User: The target is a response regulatory domain-containing protein from Spirosoma.

Target sequence: MKSDNKWVALLDEDQDDFMILQQGINTWAPNLELHWFKSFTQFEQLLQTDMNLPSSIVLNGISPTGSEIDWIKRFKLDSRLAKIPIIILTEEYWEAQNQLYRAAGVFDYQPKPVSQSDLKHFIGRISDSITI

Starting nanobody, numbered sequentially along the chain: QVQLVESGGGLVQAGGSLRLSCAASGSISNVLAMGWYRQAPGKQRELVATIFEYGRLLYADSVKGRFTISRDNAKNTVYLQMNSLKPEDTAVYYCRHDILRSGVIVDYWGQGTQVTVSS

The two are predicted to dock like this:
Amino acid sequence: MKSDNKWVALLDEDQDDFMILQQGINTWAPNLELHWFKSFTQFEQLLQTDMNLPSSIVLNGISPTGSEIDWIKRFKLDSRLAKIPIIILTEEYWEAQNQLYRAAGVFDYQPKPVSQSDLKHFIGRISDSITI
Amino acid sequence: QVQLVESGGGLVQAGGSLRLSCAASGSISNVLAMGWYRQAPGKQRELVATIFEYGRLLYADSVKGRFTISRDNAKNTVYLQMNSLKPEDTAVYYCRHDILRSGVIVDYWGQGTQVTVSS
Repeated sequence: MKSDNKWVALLDEDQDDFMILQQGINTWAPNLELHWFKSFTQFEQLLQTDMNLPSSIVLNGISPTGSEIDWIKRFKLDSRLAKIPIIILTEEYWEAQNQLYRAAGVFDYQPKPVSQSDLKHFIGRISDSITI
Repeated sequence: QVQLVESGGGLVQAGGSLRLSCAASGSISNVLAMGWYRQAPGKQRELVATIFEYGRLLYADSVKGRFTISRDNAKNTVYLQMNSLKPEDTAVYYCRHDILRSGVIVDYWGQGTQVTVSS
């Protein structure tokens, strides 16, 4: 039977990011399923099926041009998708970017974890996004 | 079919060093991550260190700066260099590989090697 577990979408082309998050989920949130999408196109193709929507989205914030913000705004305009919390993973934290993502309705904006305590904290933020 | 064999454990004085090795037997491909876990008596197994296929490293905070994970891809072998050992590091150390097989990630575990750090 297809699981009734909640699931999290990772939109990120980096395999190591996926494996790191999978390790964290297995350790601290083992009831969540992590599904990896290498591109927005791959994720949007899934949304065209009858599959259940994710409980949370983790997005690699890779563009300083704000193209992720435009995508997030379009995503939030769709009443079916608008309630899904979005968490941004970034290579480098900038407070100005945090403010922009928060204004766009993003749940959280975090640098990629470099230690187990960073990873545990990040997994906790995913769990918080789903319970709130 | 894949068997992981740890070696290099033993008894060492506090402040000393040990190097653990874990070699895979059998046919092995598509290794996504290699790592080390440990379990002390009466405690749950905890993650120690992981090396990921494209080079990311992740350490438990308690071992960061003292332990170094490394690998030899030609031998499908992962190593854990343990320096400045403390009695708190006493545990059975388990090797783990995460392998992509037929579209599914499968975890393999070794039998464990005892590390005992005396004060």

Expert: All structures and outcomes here are computed predictions, with no experimental confirmation.

User: Is the Y59R variant going to bind the target worse?

Expert: No, it is predicted to bind better. In the binder's CDR2, Tyr59 makes a backbone-to-backbone hydrogen bond with target Gln116. Arg59 keeps it and adds another with target Val114. Elsewhere, binder Glu53, Asp61 and Ile105 gain contacts with target Asp16, Ser115 and Met19, respectively, while binder Leu47 and Thr50 lose their hold on target Gln23. Since Arg59 binds through its backbone, the benefit may come from a small shift in seating. Y59R is carried forward.

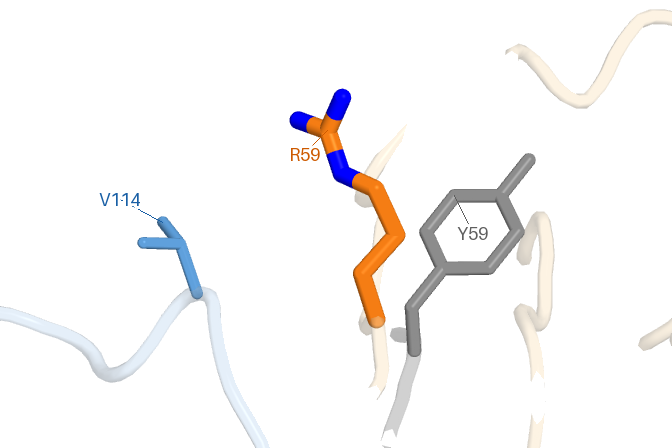
Y59R beside target Val114, with the old side chain gray, the new one orange and target residues blue. The close-ups each come from a single predicted structure, whose polar contacts are dashed; a bond that most other predictions lack is treated as absent in the text.

User: How would you categorise L32N with R56Y: affinity-enhancing, affinity-reducing or affinity-neutral?

Expert: Strongly affinity-reducing, the prediction says. Leu32 in CDR1 rests against target Met19. Arg56 in CDR2 forms a salt bridge with target Asp17, hydrogen-bonds to Asp16 and the Pro113 backbone, and lies against Ile20 and the like-charged Lys112. The variant has no reliable placement on the target. Losing either a greasy contact or a positive charge could be responsible, and this pair cannot separate them.

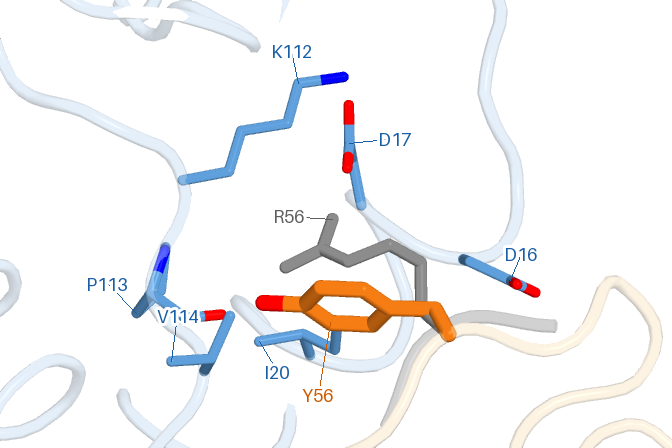
R56Y laid onto the earlier design's pose, with target Asp16, Asp17, Ile20 and Lys112.

User: What happens to binding when the binder carries R56E and D98L?

Expert: Binding probably deteriorates sharply, and no convincing complex emerges. Asp98 in CDR3 only grazes target Met19, whereas R56E puts a negative charge where arginine pairs with target Asp17. Repulsion is a plausible cause, though D98L may contribute.

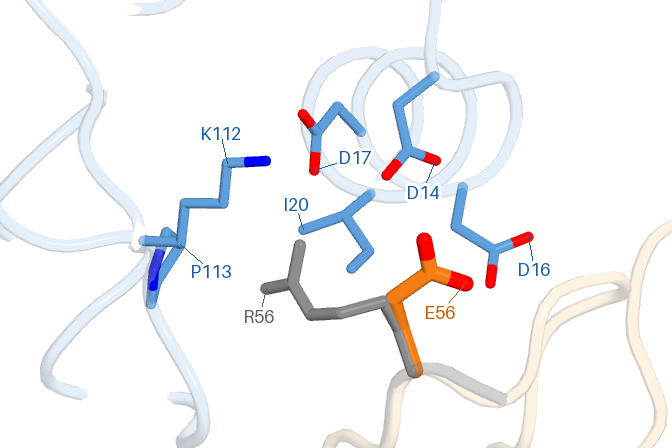
R56E laid onto the earlier design's pose, with target Asp14, Asp16, Asp17 and Lys112.

User: Is binding lower or higher after R56Y alone?

Expert: Much lower in the prediction, again without a dependable pose. This mutation is therefore damaging even with binder Leu32 intact. Tyrosine offers a packing surface and a hydroxyl, but cannot replace the salt bridge to target Asp17, which suggests that charge matters here.

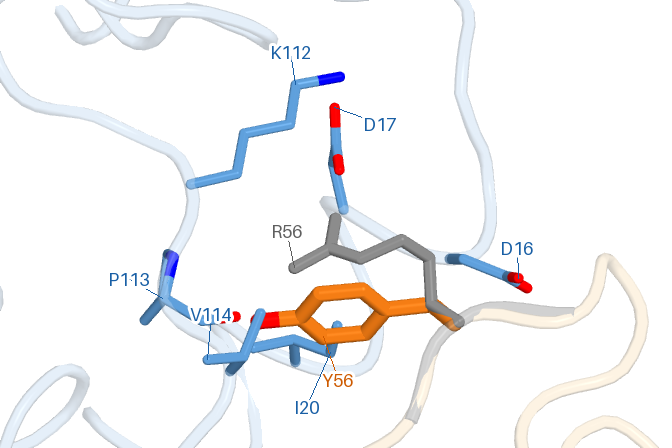
R56Y laid onto the earlier design's pose, near target Asp16, Asp17, Ile20 and Pro113.

User: What would you expect if L100D were applied to the binder?

Expert: Expect stronger binding, probably. Position 100 lies in CDR3, and neither leucine nor aspartate makes a lasting contact with the target, so the contacts do not explain the gain. L100D joins Y59R in the best design so far.

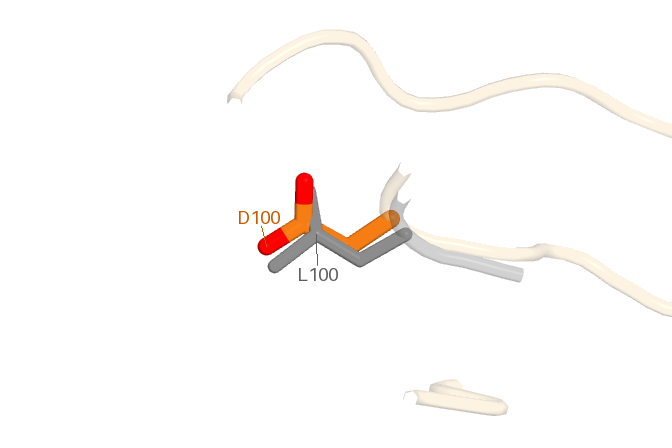
L100D, with no target residue close enough to be drawn.

User: For binding to the target, is R56Q an upgrade or a downgrade?

Expert: A large predicted downgrade, leaving the binder's position uncertain. Glutamine is flexible and can donate hydrogen bonds, but it is shorter than arginine and neutral. Polarity alone seems insufficient beside target Asp16 and Asp17.

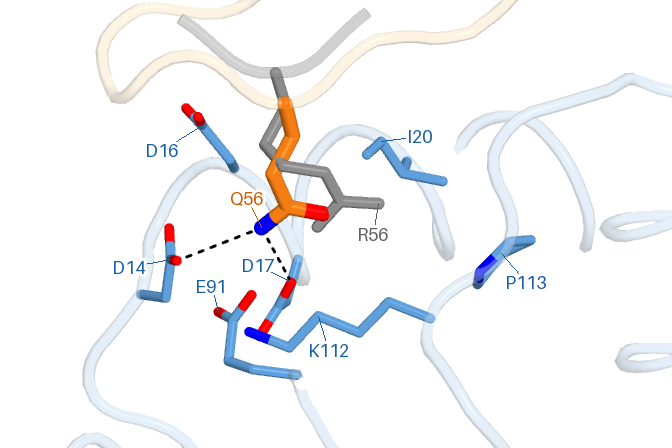
R56Q with target Asp14, Asp16, Asp17, Glu91 and Lys112.

User: Will a variant with F52T and E53R bind worse?

Expert: Yes, far worse, as modelled. In CDR2, Phe52 covers Asp16, Met19 and Ile20 on a target helix. Thr52 hydrogen-bonds to Asp16 and still touches Ile20, but gives up Met19. Binder Glu53 hydrogen-bonds to target Gln15 and, through its backbone, to Asp16, while Arg53 only brushes them. Binder Gly55 also loses its bond to Asp16. The loop's grip appears to loosen, though neither mutation can be blamed alone.

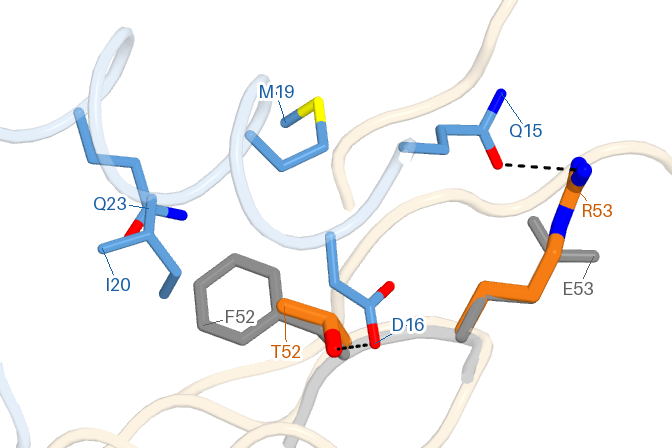
F52T and E53R with target Gln15, Asp16, Met19 and Ile20.

User: Which category does I105W fall into: enhancing, reducing or neutral?

Expert: It is predicted to be affinity-reducing. Ile105 in CDR3 sits against target Met19, and tryptophan keeps that contact while also reaching Phe18. Extra hydrophobic contact would usually help, so the contacts give no clear reason for the decline. The larger ring may simply fit less comfortably.

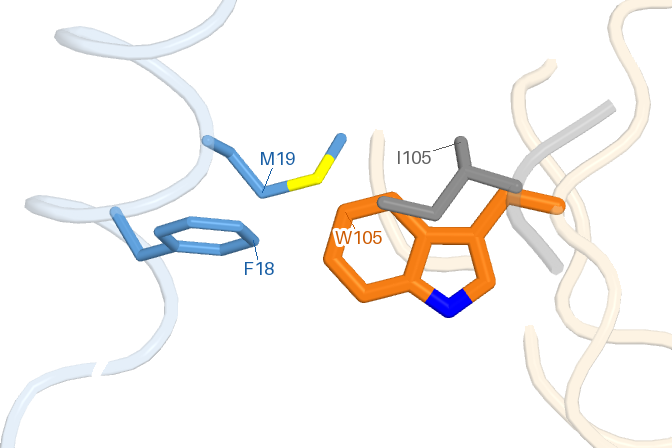
I105W beside target Phe18 and Met19.

User: What does Y54N do to binding?

Expert: Binding probably falls steeply. Tyr54 in CDR2 lies against target Gln15 and Asp16, and its backbone hydrogen-bonds to Asp16. With asparagine, the binder finds no well-defined pose. The backbone could still bond in principle, so the missing ring is the likelier problem, perhaps because its packing steadies the loop.

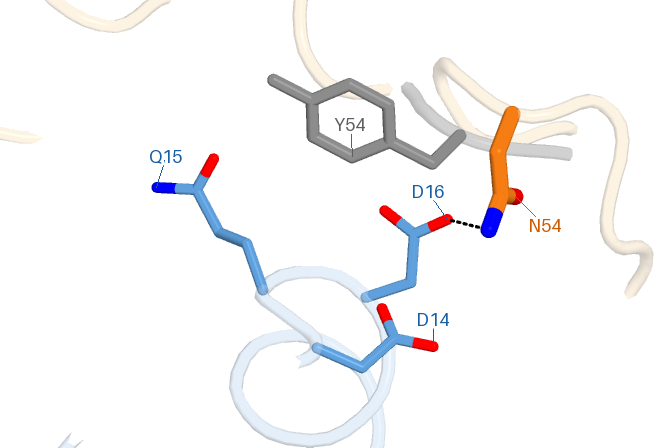
Y54N with target Asp14, Gln15 and Asp16.

User: Is binding lower or higher with L58W?

Expert: Far lower, by prediction. Leu58 in CDR2 nestles against target Val114, Ser115 and Leu119. Tryptophan keeps those and extends to Ile20, Pro113 and Gln116. Despite some other gains, binder Glu53 loses its backbone bond to target Asp16, and binder Leu47 and Arg56 leave target Gln116 and Lys112, respectively. The bulky ring may win its contacts by displacing its neighbours.

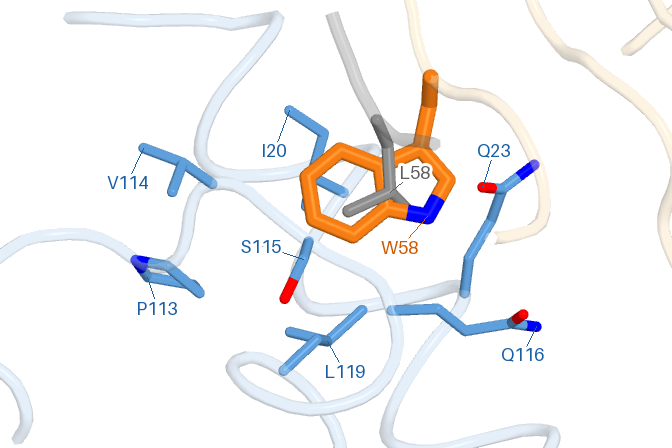
L58W among target Ile20, Pro113, Val114, Ser115, Gln116 and Leu119.

User: What should I expect from F52W?

Expert: Expect much weaker binding. Tryptophan retains phenylalanine's contacts with target Asp16, Met19 and Ile20 and adds Gln23, while binder Asp98 slips off Met19. Those changes look small for such a drop, but may mean that the site suits a smaller ring.

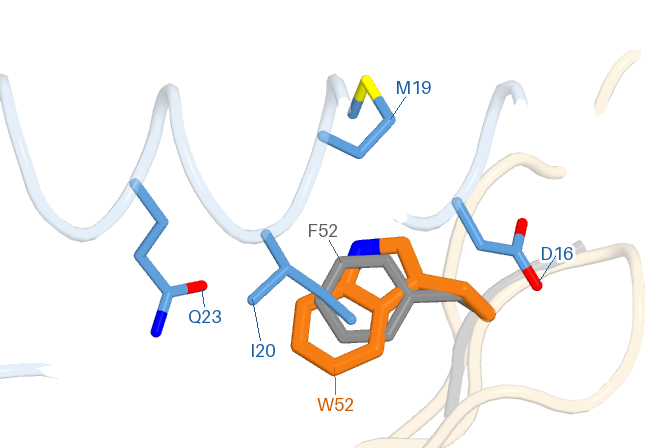
F52W with target Asp16, Met19, Ile20 and Gln23.

User: Is F52L an upgrade or a downgrade?

Expert: A major downgrade in the prediction, with no trustworthy binding arrangement. Leucine is hydrophobic, but smaller and branched, and probably cannot reproduce phenylalanine's flat face against target Met19 and Ile20. Shape seems to matter as well as greasiness.

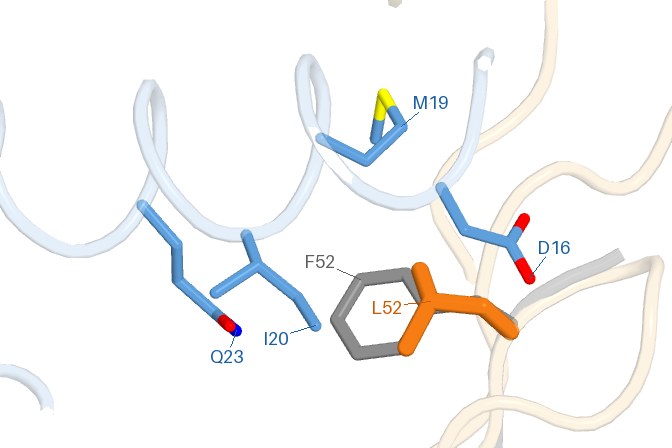
F52L with target Asp16, Met19, Ile20 and Gln23.

User: Is the T50E variant going to bind worse?

Expert: Yes, it is expected to bind far worse. Thr50 in CDR2 makes only glancing contact with target Gln23, yet with glutamate the binder has no settled placement. Losing so light a contact hardly explains that. A longer, charged side chain may be difficult to accommodate here.

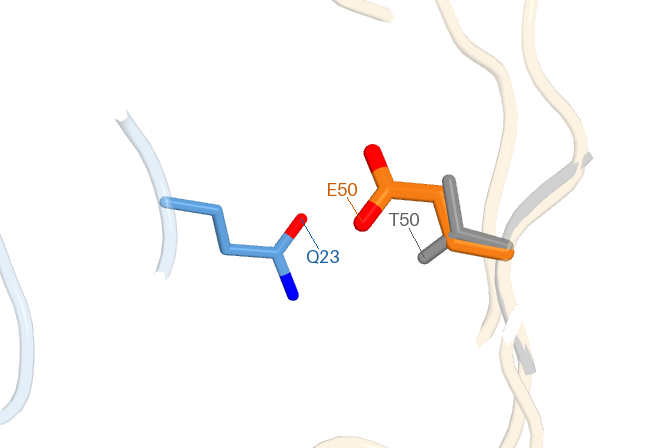
T50E laid onto the earlier design's pose, beside target Gln23.

User: How would you classify E53K together with Y54S?

Expert: As strongly affinity-reducing, going by the prediction. Lys53 loses glutamate's hydrogen bonds to target Gln15 and Asp16 and scarcely reaches Asp16. Ser54 hydrogen-bonds to Asp16 but lacks tyrosine's packing. Binder Gly55 and Arg56 lose their backbone bonds to Asp16 too, so the loop's hold on that residue largely unravels. This fits a steadying role for the tyrosine ring, although E53K may share the blame.

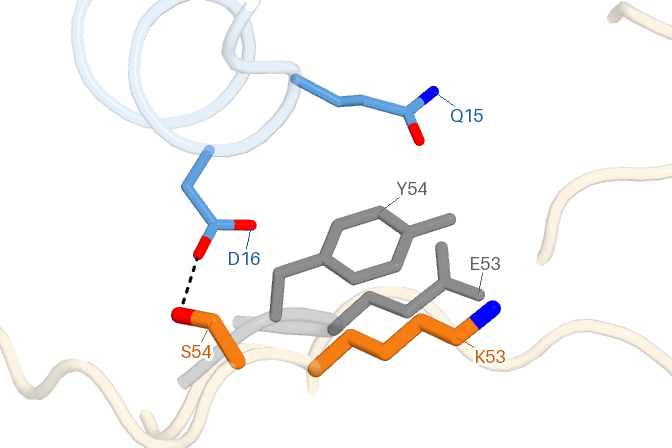
E53K and Y54S with target Gln15 and Asp16.

User: What happens to binding with F52Y?

Expert: It probably deteriorates a great deal. Tyrosine keeps the packing on target Asp16, Met19 and Ile20 and adds a hydrogen bond to Gln23, while framework residue Asp61 loses its bond to the backbone of target Ser117. The contacts do not readily explain so large a loss. As with the other replacements, the site seems closely matched to phenylalanine, so even a hydroxyl may disturb the fit.

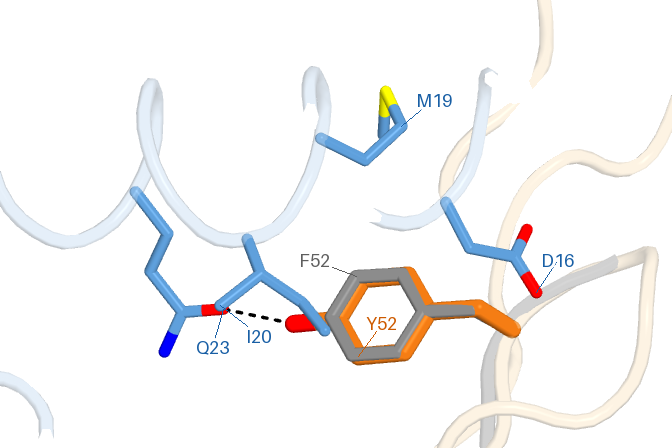
F52Y with target Asp16, Met19, Ile20 and Gln23.

User: Does L57E make binding lower or higher?

Expert: Neither; predicted binding is essentially the same. Leucine and glutamate at this CDR2 position both just skim target Val114, which probably explains why such different chemistry is tolerated. The best design so far keeps Leu57.

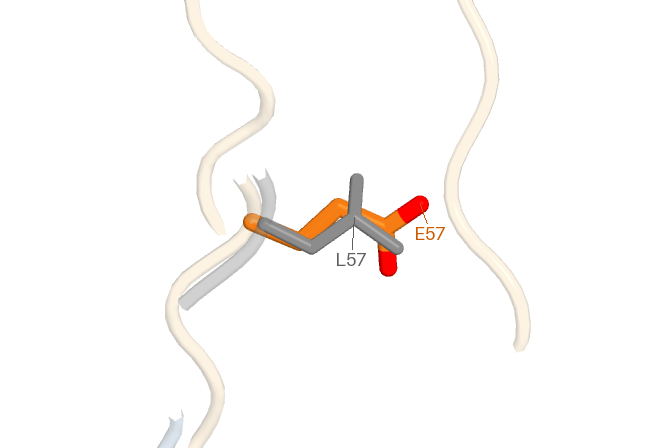
L57E, with no target residue near enough to be drawn.

User: What would you expect from F52I combined with L58M?

Expert: Expect a severe weakening, with no credible pose. Isoleucine removes the ring that covers target Met19 and Ile20, and methionine puts a more flexible chain where leucine meets target Val114, Ser115 and Leu119. The other results at position 52 make F52I the likelier culprit, but the effect of L58M alone is unknown.

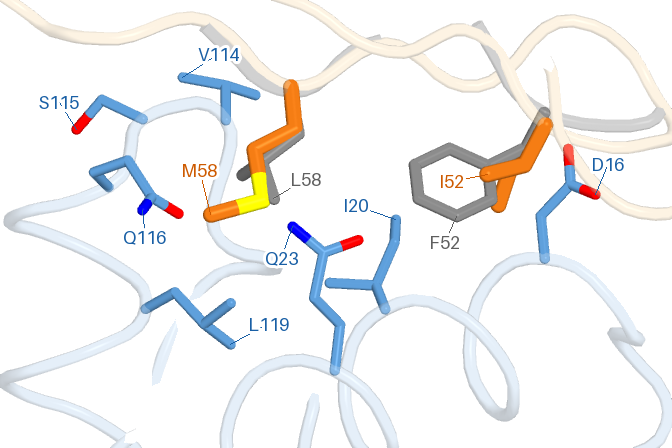
F52I and L58M laid onto the earlier design's pose, with target Asp16, Ile20, Val114, Ser115 and Leu119.

User: Is E53Q with R56K an upgrade or a downgrade?

Expert: A predicted upgrade. Gln53 keeps glutamate's hydrogen bonds to target Gln15 and Asp16 while removing a negative charge near an acidic surface. Lys56 gives up arginine's bond to the target Pro113 backbone, but holds on to Asp16 and Ile20, and its salt bridges now reach Asp14 and Glu91 as well as Asp17. It remains near the like-charged target Lys112. Better charge matching plausibly explains the gain, though the credit belongs to the pair. Both mutations are kept.

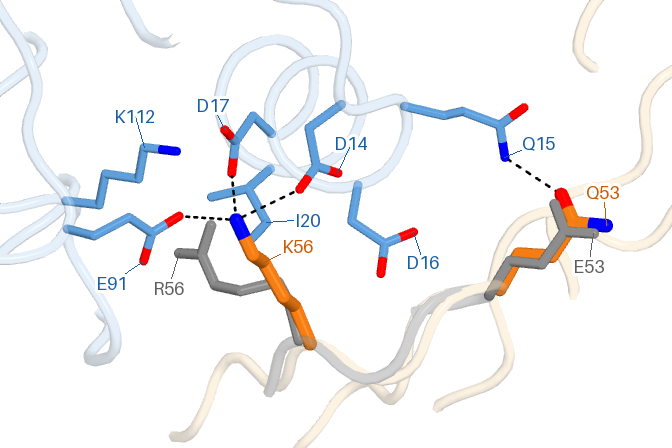
E53Q and R56K with target Asp14, Gln15, Asp16, Asp17, Glu91 and Lys112.

User: Which design is best overall?

Expert: The one carrying E53Q, R56K, Y59R and L100D. It is predicted to bind far better than the starting nanobody, and its interface is modelled with confidence.

Final sequence: QVQLVESGGGLVQAGGSLRLSCAASGSISNVLAMGWYRQAPGKQRELVATIFQYGKLLRADSVKGRFTISRDNAKNTVYLQMNSLKPEDTAVYYCRHDIDRSGVIVDYWGQGTQVTVSS

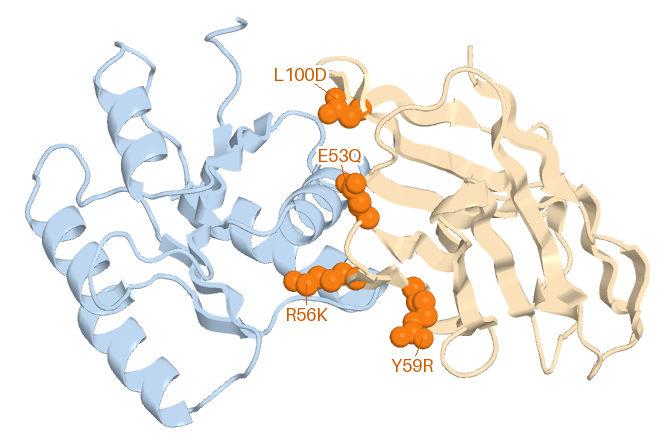
The final complex, with the target pale blue, the binder pale orange and side chains that differ from the start as orange spheres.

User: What does this target want from a binder?

Expert: The predictions favor an interface carried by CDR2. The backbone of binder residues 53 to 56 hydrogen-bonds to target Asp16, supported by Phe52 against Met19 and Ile20 and by Tyr54 against Gln15. Position 56 needs a positive charge facing the target's acidic Asp14, Asp17 and Glu91. Lysine there does best, paired with a glutamine at 53 that hydrogen-bonds to target Gln15.

Further along, the predictions favor leucine at 58 against target Ser115 and Leu119, and arginine at 59, whose backbone pairs with target Val114 and Gln116. Around this core, binder Leu32, Asp98 and Ile105 meet target Met19, while framework residues Tyr37 and Asp61 hydrogen-bond to target Gln23 and Ser117, respectively. Aspartate at 100 is favored without an evident contact, and position 57 tolerates glutamate.

The changes to avoid, on these predictions, are a neutral or acidic residue at 56, replacing Phe52, removing the ring at 54, glutamate at 50, and tryptophan at 58 or 105. Arginine and lysine at 53 are also suspect, though they appear only alongside other mutations. Matching charge and preserving the fit of CDR2 seem to matter more here than adding contacts with larger side chains.